# Shaping a nanobody against a thioesterase domain

Our target is a thioesterase domain-containing protein from Cellulosimicrobium composti: MGSTGVQGTMLHCFHHAGGDRRAFRHWARLGPQVRVVAYDDDASGPEPIVATARRWWRGVPDPSGVYYGHSMGALVAYEAAAAAESLGGVGPRAVVLGAPPGRHARRCLDRVGGRPTDRLTRDLARVRRYVPSRAALRVPVHVVRGTLDDVVGEADALEWTARGGPGSRHHRLPGAGHLFHHVPDDVLTDLVRAVAATPTGPDALVGPDASDGPDALAGLDALVTDRGSAGAVA

Our starting binder is this nanobody: EVQLVESGGGLVQAGGSLRLSCAASGSISGIRLMGWYRQAPGKQRVVVASINSAGRTEYSNSVKGRFTISRDNAKNTVYLQMNSLKPEDTAVYYCWLEDSGYIAYWGQGTQVTVSS

Predicted starting complex, target first:
């Protein structure tokens, strides 16, 4: 895989409900080995998150690298990776989900203090109606949660961690709240760099040409044993 | 529209104390979380202390036992009591908050300098 150290690994970033790509303006400091590209969610009306993610995946020139999504954007990132796996196309080597709302949290997001913008109201309705299109991804899922996040709890994070392939892990950010992606600290940036450097490419899932037999599953045993240790240093 | 104003920074000798304040003003719909980051010369910002609307606190390991965060909800103000200060605590300290509309705000920062 020493193909493009000059270009760095692409990091595709998806913002939270009510936000825009400027939420990631401080992420360029991840350095030259990580090329950050952030996207505005341009859904019209009540477009389902799955549809938004599939439209993005089909239209982006290079859907490889790593996806980072925050809150609503975590759902978009997960579904974009799911689109790649379901449609047999190029996808990410791993997905990082920042503050992803689980089933319970998604139902509780309809209560917003103050007078929410039309954009936030639209986006929260899309989150509330969301149902994952797949039970799990084949690629690793890294869940990142602020320890003071009053929207996404530990149970939500464990729910999402369980939807990833071998090497998936839950990471805590001490003292961070729900919107930690605006100012990523050293713990978060170190994690993203480590994930971007990890060679978990297209071989992560052994295909049926291994005779559909136990040999394909033998490779998966190794992946399962690596899940807990892969993020121990980060 | 919402503005965060930090105060209380300055120069202090090692072993001394300072109290930082950060007041939120403007049209704010409620505060879910407040806290402090710091940025030392040549380094990135790191979380120092945070406090949520229920009063739960978190501290970085480097300040536990020396710093205490508190908030006054009526004044939309967060405080950072910094005791037993060390030269390593020298940094610009930034206050931040997350409001009930899920918008994050940061202050301009206040310099804390701890001389040996």
């Amino acid at each position: 895989m020493g193909s493009t150290g000059v270009q760095g690994t692409m990091l595709h970033c998806f913002h939270h409900a009510g936000g825009d790509r400027r939420a990631f303006r401080h992420w360029a400091r991840l350095g030259p080995q990580v090329r950050v590209v952030a996207y505005d969610d341009d859904a019209s009306g009540p477009e389902p998150i799955v549809a938004t993610a599939r439209r993005w995946w089909r239209g982006v020139p290079d859907p490889s690298g790593v996806y980072y999504g925050h809150s609503m954007g975590a759902l978009v990132a997960y579904e974009a990776a799911a689109a790649a796996e379901s449609l047999g196309g190029v996808g990410p080597r791993a997905v990082v989900l920042g503050a992803p709302p689980g089933r319970h949290a998604r139902r509780c997001l309809d209560r917003v203090g103050g007078r929410p913008t039309d954009r936030l109201t639209r986006d929260l309705a899309r989150v509330r109606r969301y149902v994952p299109s797949r039970a799990a991804l084949r690629v690793p899922v890294h869940v990142v949660r602020g320890t003071l996040d009053d929207v996404v709890g530990e149970a939500d994070a464990l729910e999402w961690t369980a939807r990833g392939g071998p090497g998936s892990r839950h990471h805590r950010l001490p003292g961070a709240g729900h919107l930690f992606h605006h100012v990523p600290d050293d713990v978060l940036t170190d994690l993203v760099r480590a994930v971007a450097a990890t060679p978990t490419g297209p071989d992560a899932l052994v295909g049926p040409d291994a005779s559909d037999g136990p040999d394909a599953l033998a490779g998966l045993d190794a992946l399962v044993t690596d899940r807990g240790s892969a993020g121990a240093v980060a | 529209e919402v503005q965060l104003v930090e105060s209380g920074g300055g120069l202090v000798q090692a072993g001394g104390s300072l109290r930082l304040s950060c007041a939120a003003s403007g049209s704010i719909s409620g505060i879910r979380l407040m806290g402090w980051y710091r940025q030392a010369p040549g380094k990135q910002r790191v979380v120092v202390a945070s406090i949520n609307s229920a009063g739960r606190t978190e501290y970085s390991n480097s300040v536990k036992g020396r710093f205490t965060i508190s908030r006054d909800n009526a004044k939309n103000t967060v405080y950072l009591q910094m005791n037993s200060l060390k030269p390593e605590d020298t940094a610009v300290y930034y206050c931040w908050l997350e409001d009930s509309g899920y918008i994050a705000y940061w202050g301009q920062g206040t310099q804390v300098t701890v001389s040996s």

The site is mostly loops. On the target, Leu148, Asp150 and Val151 mix hydrophobic surface with negative charge, Gly175 through Leu179 offer backbone for hydrogen bonds, and another loop carries Val112 and Arg115. The nanobody meets them with its binding loops, CDR1 to CDR3, and some framework. Numbering runs sequentially along each chain.

Every structure and binding effect here is computed, and none is measured. Each round mutates the best binder so far, which I call the baseline.

## Isoleucine 51 to tyrosine, glutamate 58 to asparagine, glutamate 98 to methionine, isoleucine 103 to methionine

If I had to sum up this prediction, it'd be far worse. In the baseline, Glu98 hydrogen-bonds to the backbone of target His178 and Leu179, Glu58 rests against target Leu148 and Gly175, and both isoleucines are peripheral. The variant has no reliable pose, and I can't single out a culprit.

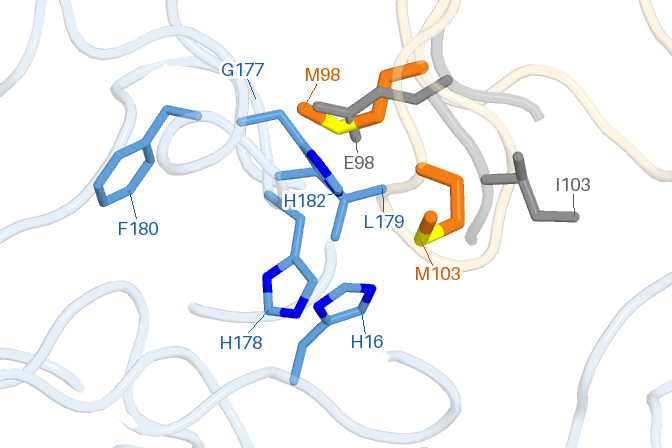
Glutamate 98 and isoleucine 103 to methionine, overlaid on the baseline pose near target His178 and Leu179, with old side chains gray, new ones orange and target residues blue. Dashes in these pictures mark polar contacts in a single prediction; the description keeps to bonds found in a majority of the models.

## Glycine 101 to arginine

The predicted binding call is a loss. This CDR3 glycine only grazes target Val112, Gly113 and Leu120, and with arginine the binder's placement becomes uncertain. Perhaps a long, charged chain suits those nonpolar neighbors poorly.

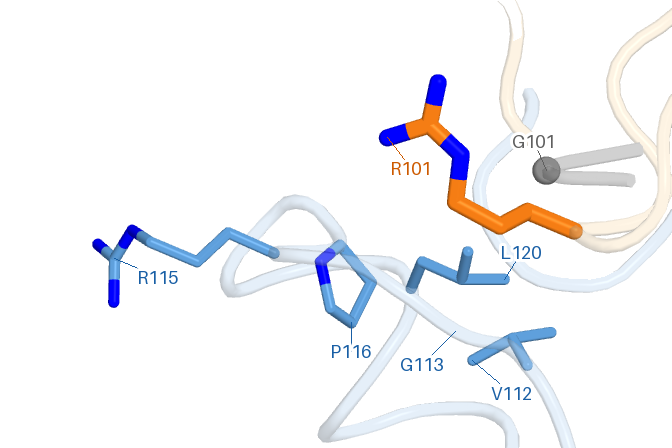
Glycine 101 to arginine, beside target Val112, Arg115 and Leu120.

## Glutamate 98 to serine

In our computational screen, this mutation is predicted to weaken binding greatly. No convincing pose remains. Serine is probably too short to replace glutamate's hydrogen bonds from CDR3 to the backbone of target His178 and Leu179.

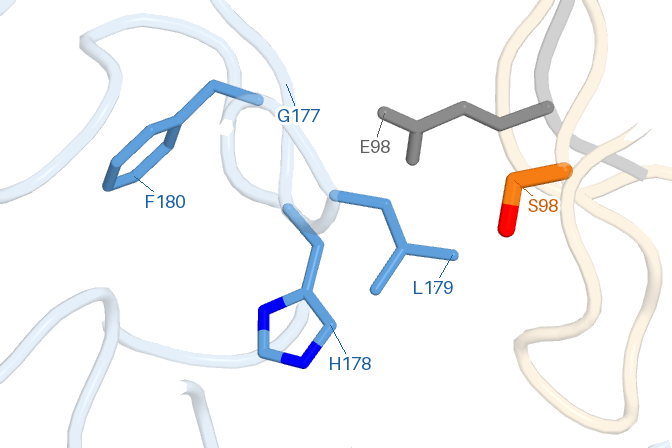
Glutamate 98 to serine, with target Gly177 through Phe180.

## Glycine 101 to isoleucine

Taken on its own, this mutation appears to favor modelled binding strongly, and it enters the baseline. Where glycine hardly made contact, isoleucine nestles against target Val112 and Pro116. The binder shifts, bringing its Tyr102 onto target Leu120 and Leu124, and its Tyr37 onto target Val183. I infer that a branched hydrocarbon suits this hydrophobic patch.

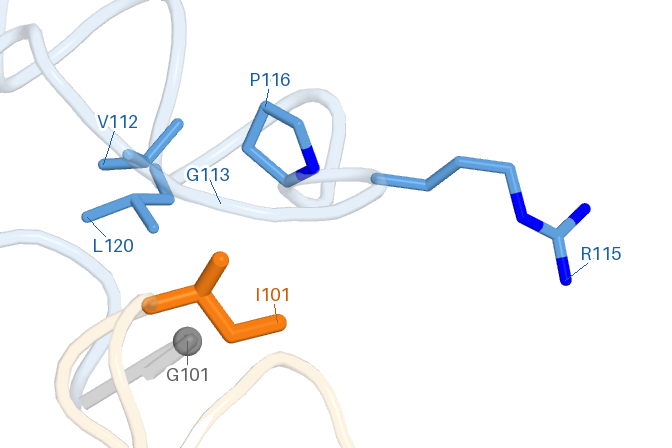
Glycine 101 to isoleucine, near target Val112 and Pro116.

## Serine 29 to valine, arginine 32 to leucine, serine 50 to leucine, serine 53 to arginine

In a word, the prediction is worse. As the pose moves, the salt bridge to target Asp150 passes from binder position 32 to 53, while Val29 and Leu32 meet target Gly114 and Val151, respectively. Leu50 loses serine's hydrogen bond to the target's Gly175 backbone, which may be part of the cost.

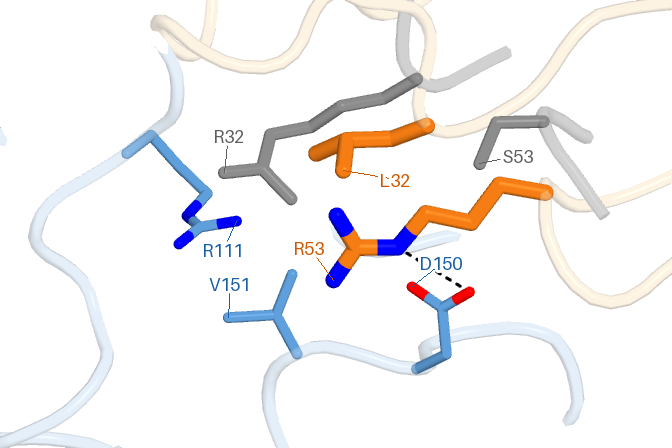
Arginine 32 to leucine and serine 53 to arginine, by target Asp150 and Val151.

## Serine 50 to threonine, arginine 56 to tyrosine, glutamate 58 to threonine, isoleucine 101 to tyrosine

The computed call is a heavy loss. The original CDR2 trio supplies hydrogen bonds to target Thr147 and Gly175, and Ile101 sits on target Val112 and Pro116. With both patches altered, there is no trustworthy pose to interpret.

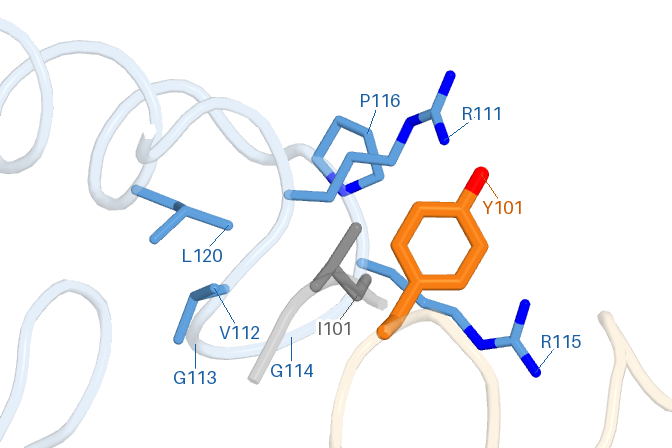
Isoleucine 101 to tyrosine, among target Val112, Pro116 and Leu120.

## Arginine 32 to tyrosine, serine 53 to arginine, alanine 54 to asparagine, aspartate 99 to glutamate

Our screen predicts stronger binding, and all four mutations carry forward. Tyr32 gives up arginine's salt bridge, but lies against target Val112, Asp150 and Val151 and hydrogen-bonds along target Asp149 through Val151. Previously almost idle, binder positions 53 and 54 now offer target Asp150 a salt bridge and a hydrogen bond.

In the shifted pose, Glu99 pairs with target Arg115, where the shorter aspartate had no steady partner. The arrangement looks complementary, but the credit belongs to the group.

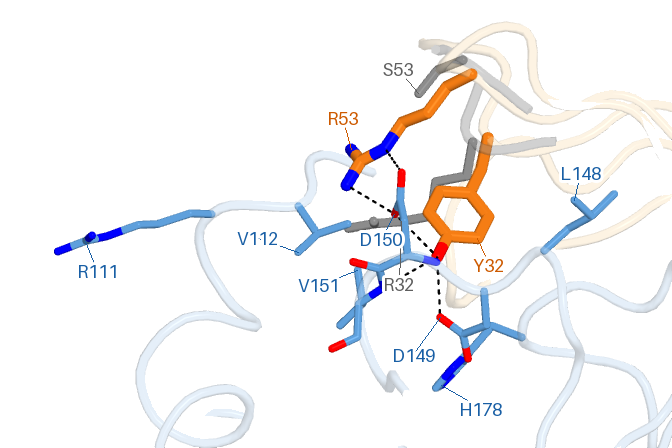
Arginine 32 to tyrosine and serine 53 to arginine, around target Asp149, Asp150 and Val151.

## Serine 100 to asparagine

By itself, this mutation appears to disfavor binding in the model. The CDR3 serine skims target Gly114 and Leu179, and asparagine just as lightly brushes target Val112 through Gly114. These contacts don't explain the loss.

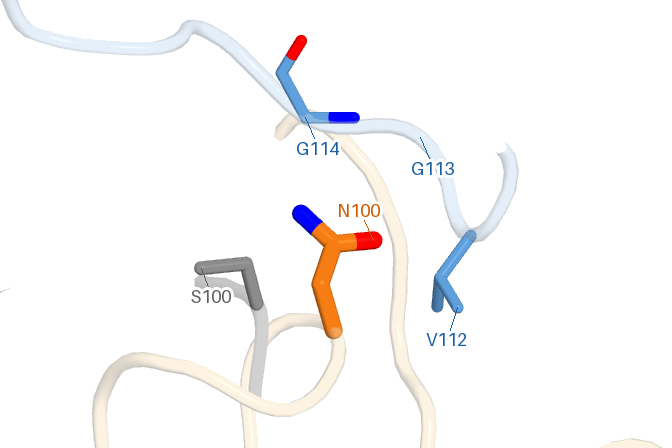
Serine 100 to asparagine, alongside target Val112 through Gly114.

## Serine 50 to alanine, arginine 53 to serine, serine 100 to phenylalanine, isoleucine 101 to threonine

My short summary of this prediction is much worse. The binder shifts, losing Ser50's hydrogen bond to target Gly175 and Arg53's salt bridge to target Asp150. Phe100 finds target Val112, but Thr101 trades isoleucine's seat among target Leu109, Val112, Val151 and His178 for target Gly114, probably a poor exchange.

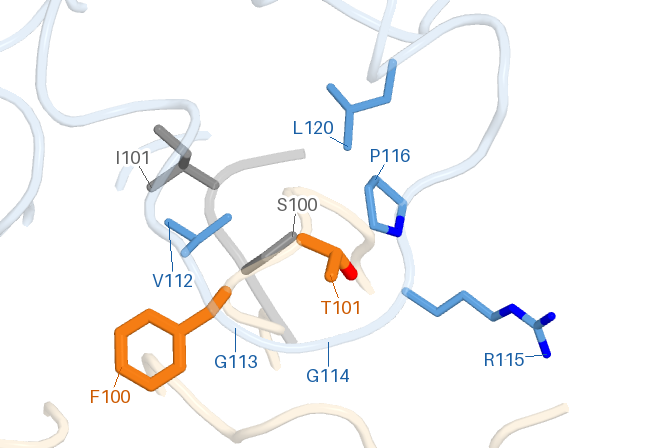
Isoleucine 101 to threonine and serine 100 to phenylalanine, near target Val112 and Gly114, with the baseline overlaid on the new pose.

## Serine 27 to arginine, isoleucine 28 to valine, asparagine 52 to serine, asparagine 54 to alanine

The binding call is a large predicted loss. Binder positions 27 and 28 loosen from target Arg115, and the asparagines' hydrogen bonds to target Leu148 and Asp150 disappear. Binder Tyr32 loses hydrogen bonds too. A new salt bridge from Arg56 to target Asp150 apparently cannot replace that network.

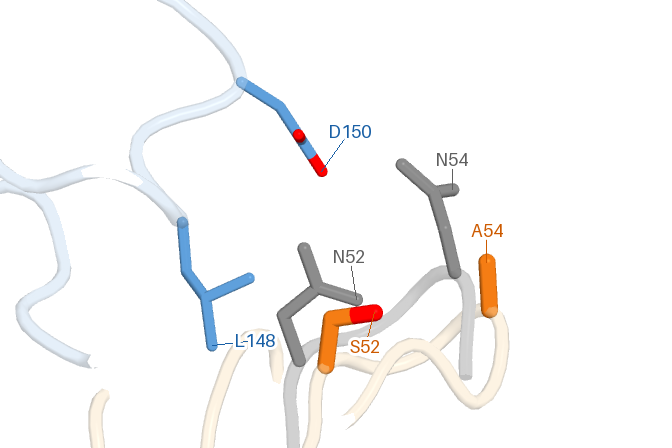
Asparagine 52 to serine and asparagine 54 to alanine, facing target Leu148 and Asp150.

## Isoleucine 103 to aspartate

This mutation is predicted to leave binding about unchanged, so the baseline keeps isoleucine. Either side chain only grazes target Leu179, and aspartate approaches target Arg115 without forming a salt bridge. Such marginal contact may explain the tolerance.

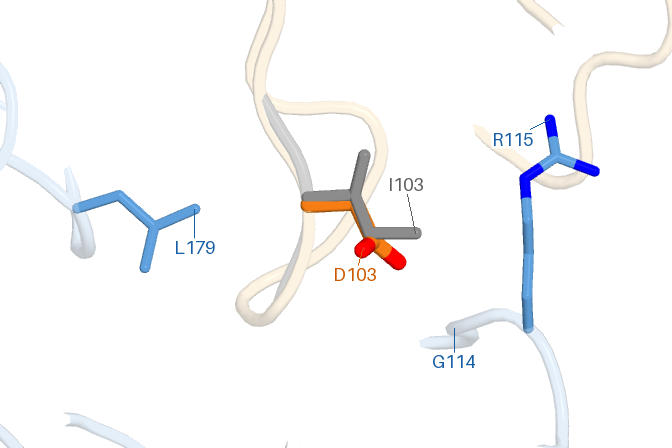
Isoleucine 103 to aspartate, near target Gly114, Arg115 and Leu179.

## Serine 27 to isoleucine, serine 29 to threonine, leucine 33 to asparagine, glutamate 99 to aspartate

Taken together, these appear to disfavor computed binding strongly. In the baseline, Ser27 and Glu99 hold target Arg115, Ser29 lies nearby, and Leu33 covers target Leu148. The variant has no dependable pose, possibly because both patches are disturbed.

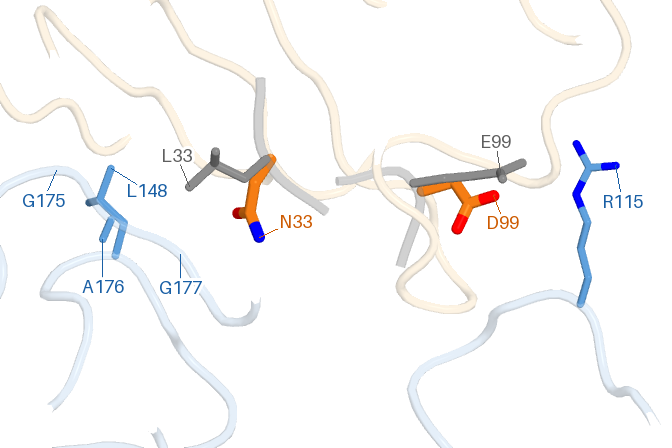
Leucine 33 to asparagine and glutamate 99 to aspartate, overlaid on the baseline pose by target Arg115 and Leu148.

## Tyrosine 32 to arginine, arginine 53 to serine, glutamate 99 to aspartate, isoleucine 103 to glycine

Put briefly, the modelled result is far worse. Arg32 recovers its salt bridge to target Asp150, but tyrosine's hydrogen bonds vanish, as do the salt bridges from binder positions 53 and 99. Gly103 stays peripheral in the shifted binder, so I suspect the three reversions.

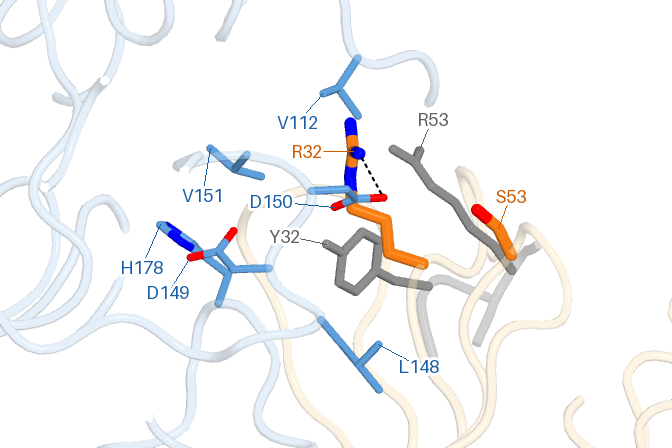
Tyrosine 32 to arginine and arginine 53 to serine, beside target Asp149 through Val151.

## Serine 27 to tryptophan, serine 50 to threonine, arginine 53 to tyrosine, arginine 56 to methionine

The computed verdict is a steep loss. Binder Trp27 and Thr50 preserve their predecessors' hydrogen bonds. However, Tyr53 cannot form the salt bridge to target Asp150, and Met56 drops the hydrogen bond to the target's Thr147 backbone. The missing arginines seem the likelier cause, though neither is tested alone.

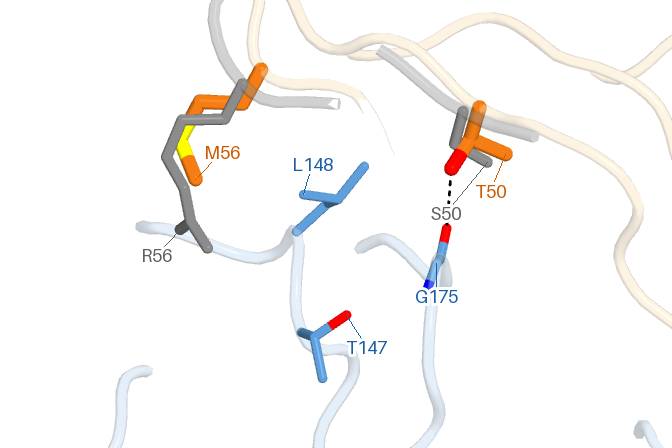
Serine 50 to threonine and arginine 56 to methionine, with target Thr147, Leu148 and Gly175.

## Leucine 33 to proline, arginine 56 to serine, glutamate 98 to aspartate, glutamate 99 to methionine

Our screen predicts much weaker binding. The replaced residues engage target Leu148, Thr147, His178, Leu179 and Arg115, and without them no clear pose emerges. Binder Asp98 keeps glutamate's charge and may lack its reach, but the accompanying mutations obscure that test.

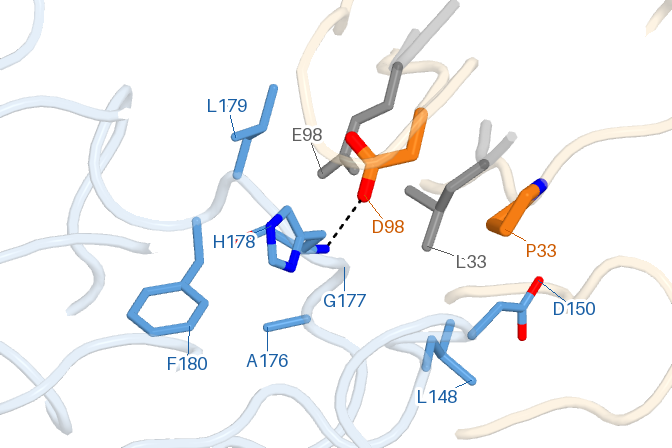
Glutamate 98 to aspartate and leucine 33 to proline, near target Leu148, His178 and Leu179.

## Tyrosine 32 to arginine, leucine 33 to asparagine, glutamate 98 to lysine, isoleucine 103 to aspartate

As a set, these appear to disfavor predicted binding sharply. The pose is uncertain, so I can only reason from the baseline. Lysine cannot accept hydrogen bonds from the target backbone as glutamate can, and replacing binder Tyr32 and Leu33 probably disrupts packing on target Val151 and Leu148.

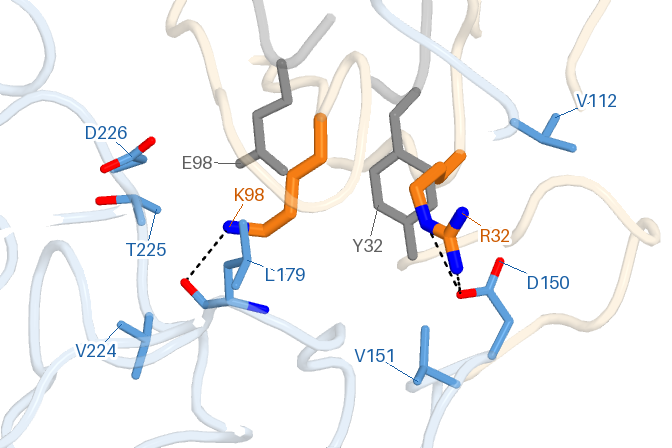
Tyrosine 32 to arginine and glutamate 98 to lysine, shown with target Asp150, Leu179 and Asp226.

## Leucine 33 to asparagine

My one word for this prediction is worse. Leucine presses against target Leu148, whereas polar asparagine scarcely reaches it. The binder moves and loses hydrogen bonds from its Ser27 and Tyr32, suggesting that this hydrophobic contact helps position CDR1.

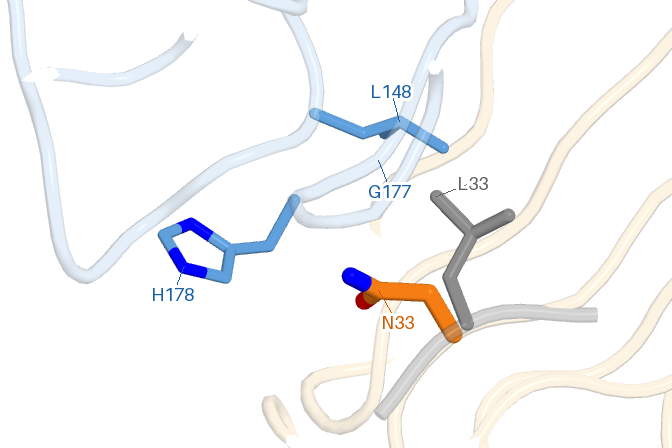
Leucine 33 to asparagine, near target Leu148, Gly177 and His178, with the baseline overlaid on the new pose.

## The mutations carried forward

The best design combines glycine 101 to isoleucine, arginine 32 to tyrosine, serine 53 to arginine, alanine 54 to asparagine and aspartate 99 to glutamate. It is predicted to bind far better than the start, in a confidently modelled pose.

Here is its sequence: EVQLVESGGGLVQAGGSLRLSCAASGSISGIYLMGWYRQAPGKQRVVVASINRNGRTEYSNSVKGRFTISRDNAKNTVYLQMNSLKPEDTAVYYCWLEESIYIAYWGQGTQVTVSS

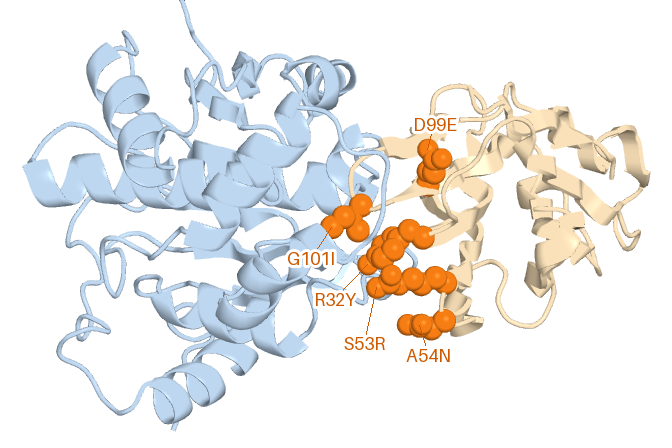
The final complex, with the target pale blue, the binder pale orange and the mutated side chains as orange spheres.

So what does this target want? The predictions favor binder Glu98 against the backbone of target His178 and Leu179, Ile101 in the hydrophobic patch around target Val112, and Leu33 on target Leu148. Single mutations support each.

On evidence from grouped mutations, they also favor a polar network from binder Tyr32, Asn52, Arg53 and Asn54 around target Asp150, Glu99 opposite target Arg115, and hydrogen-bond donors at binder positions 50 and 56.

Binder position 103 looks tolerant. Elsewhere on the binder, the predictions argue against shortening Glu98, making position 33 polar, putting asparagine at 100 or arginine at 101, and stripping away the partners of target Asp150.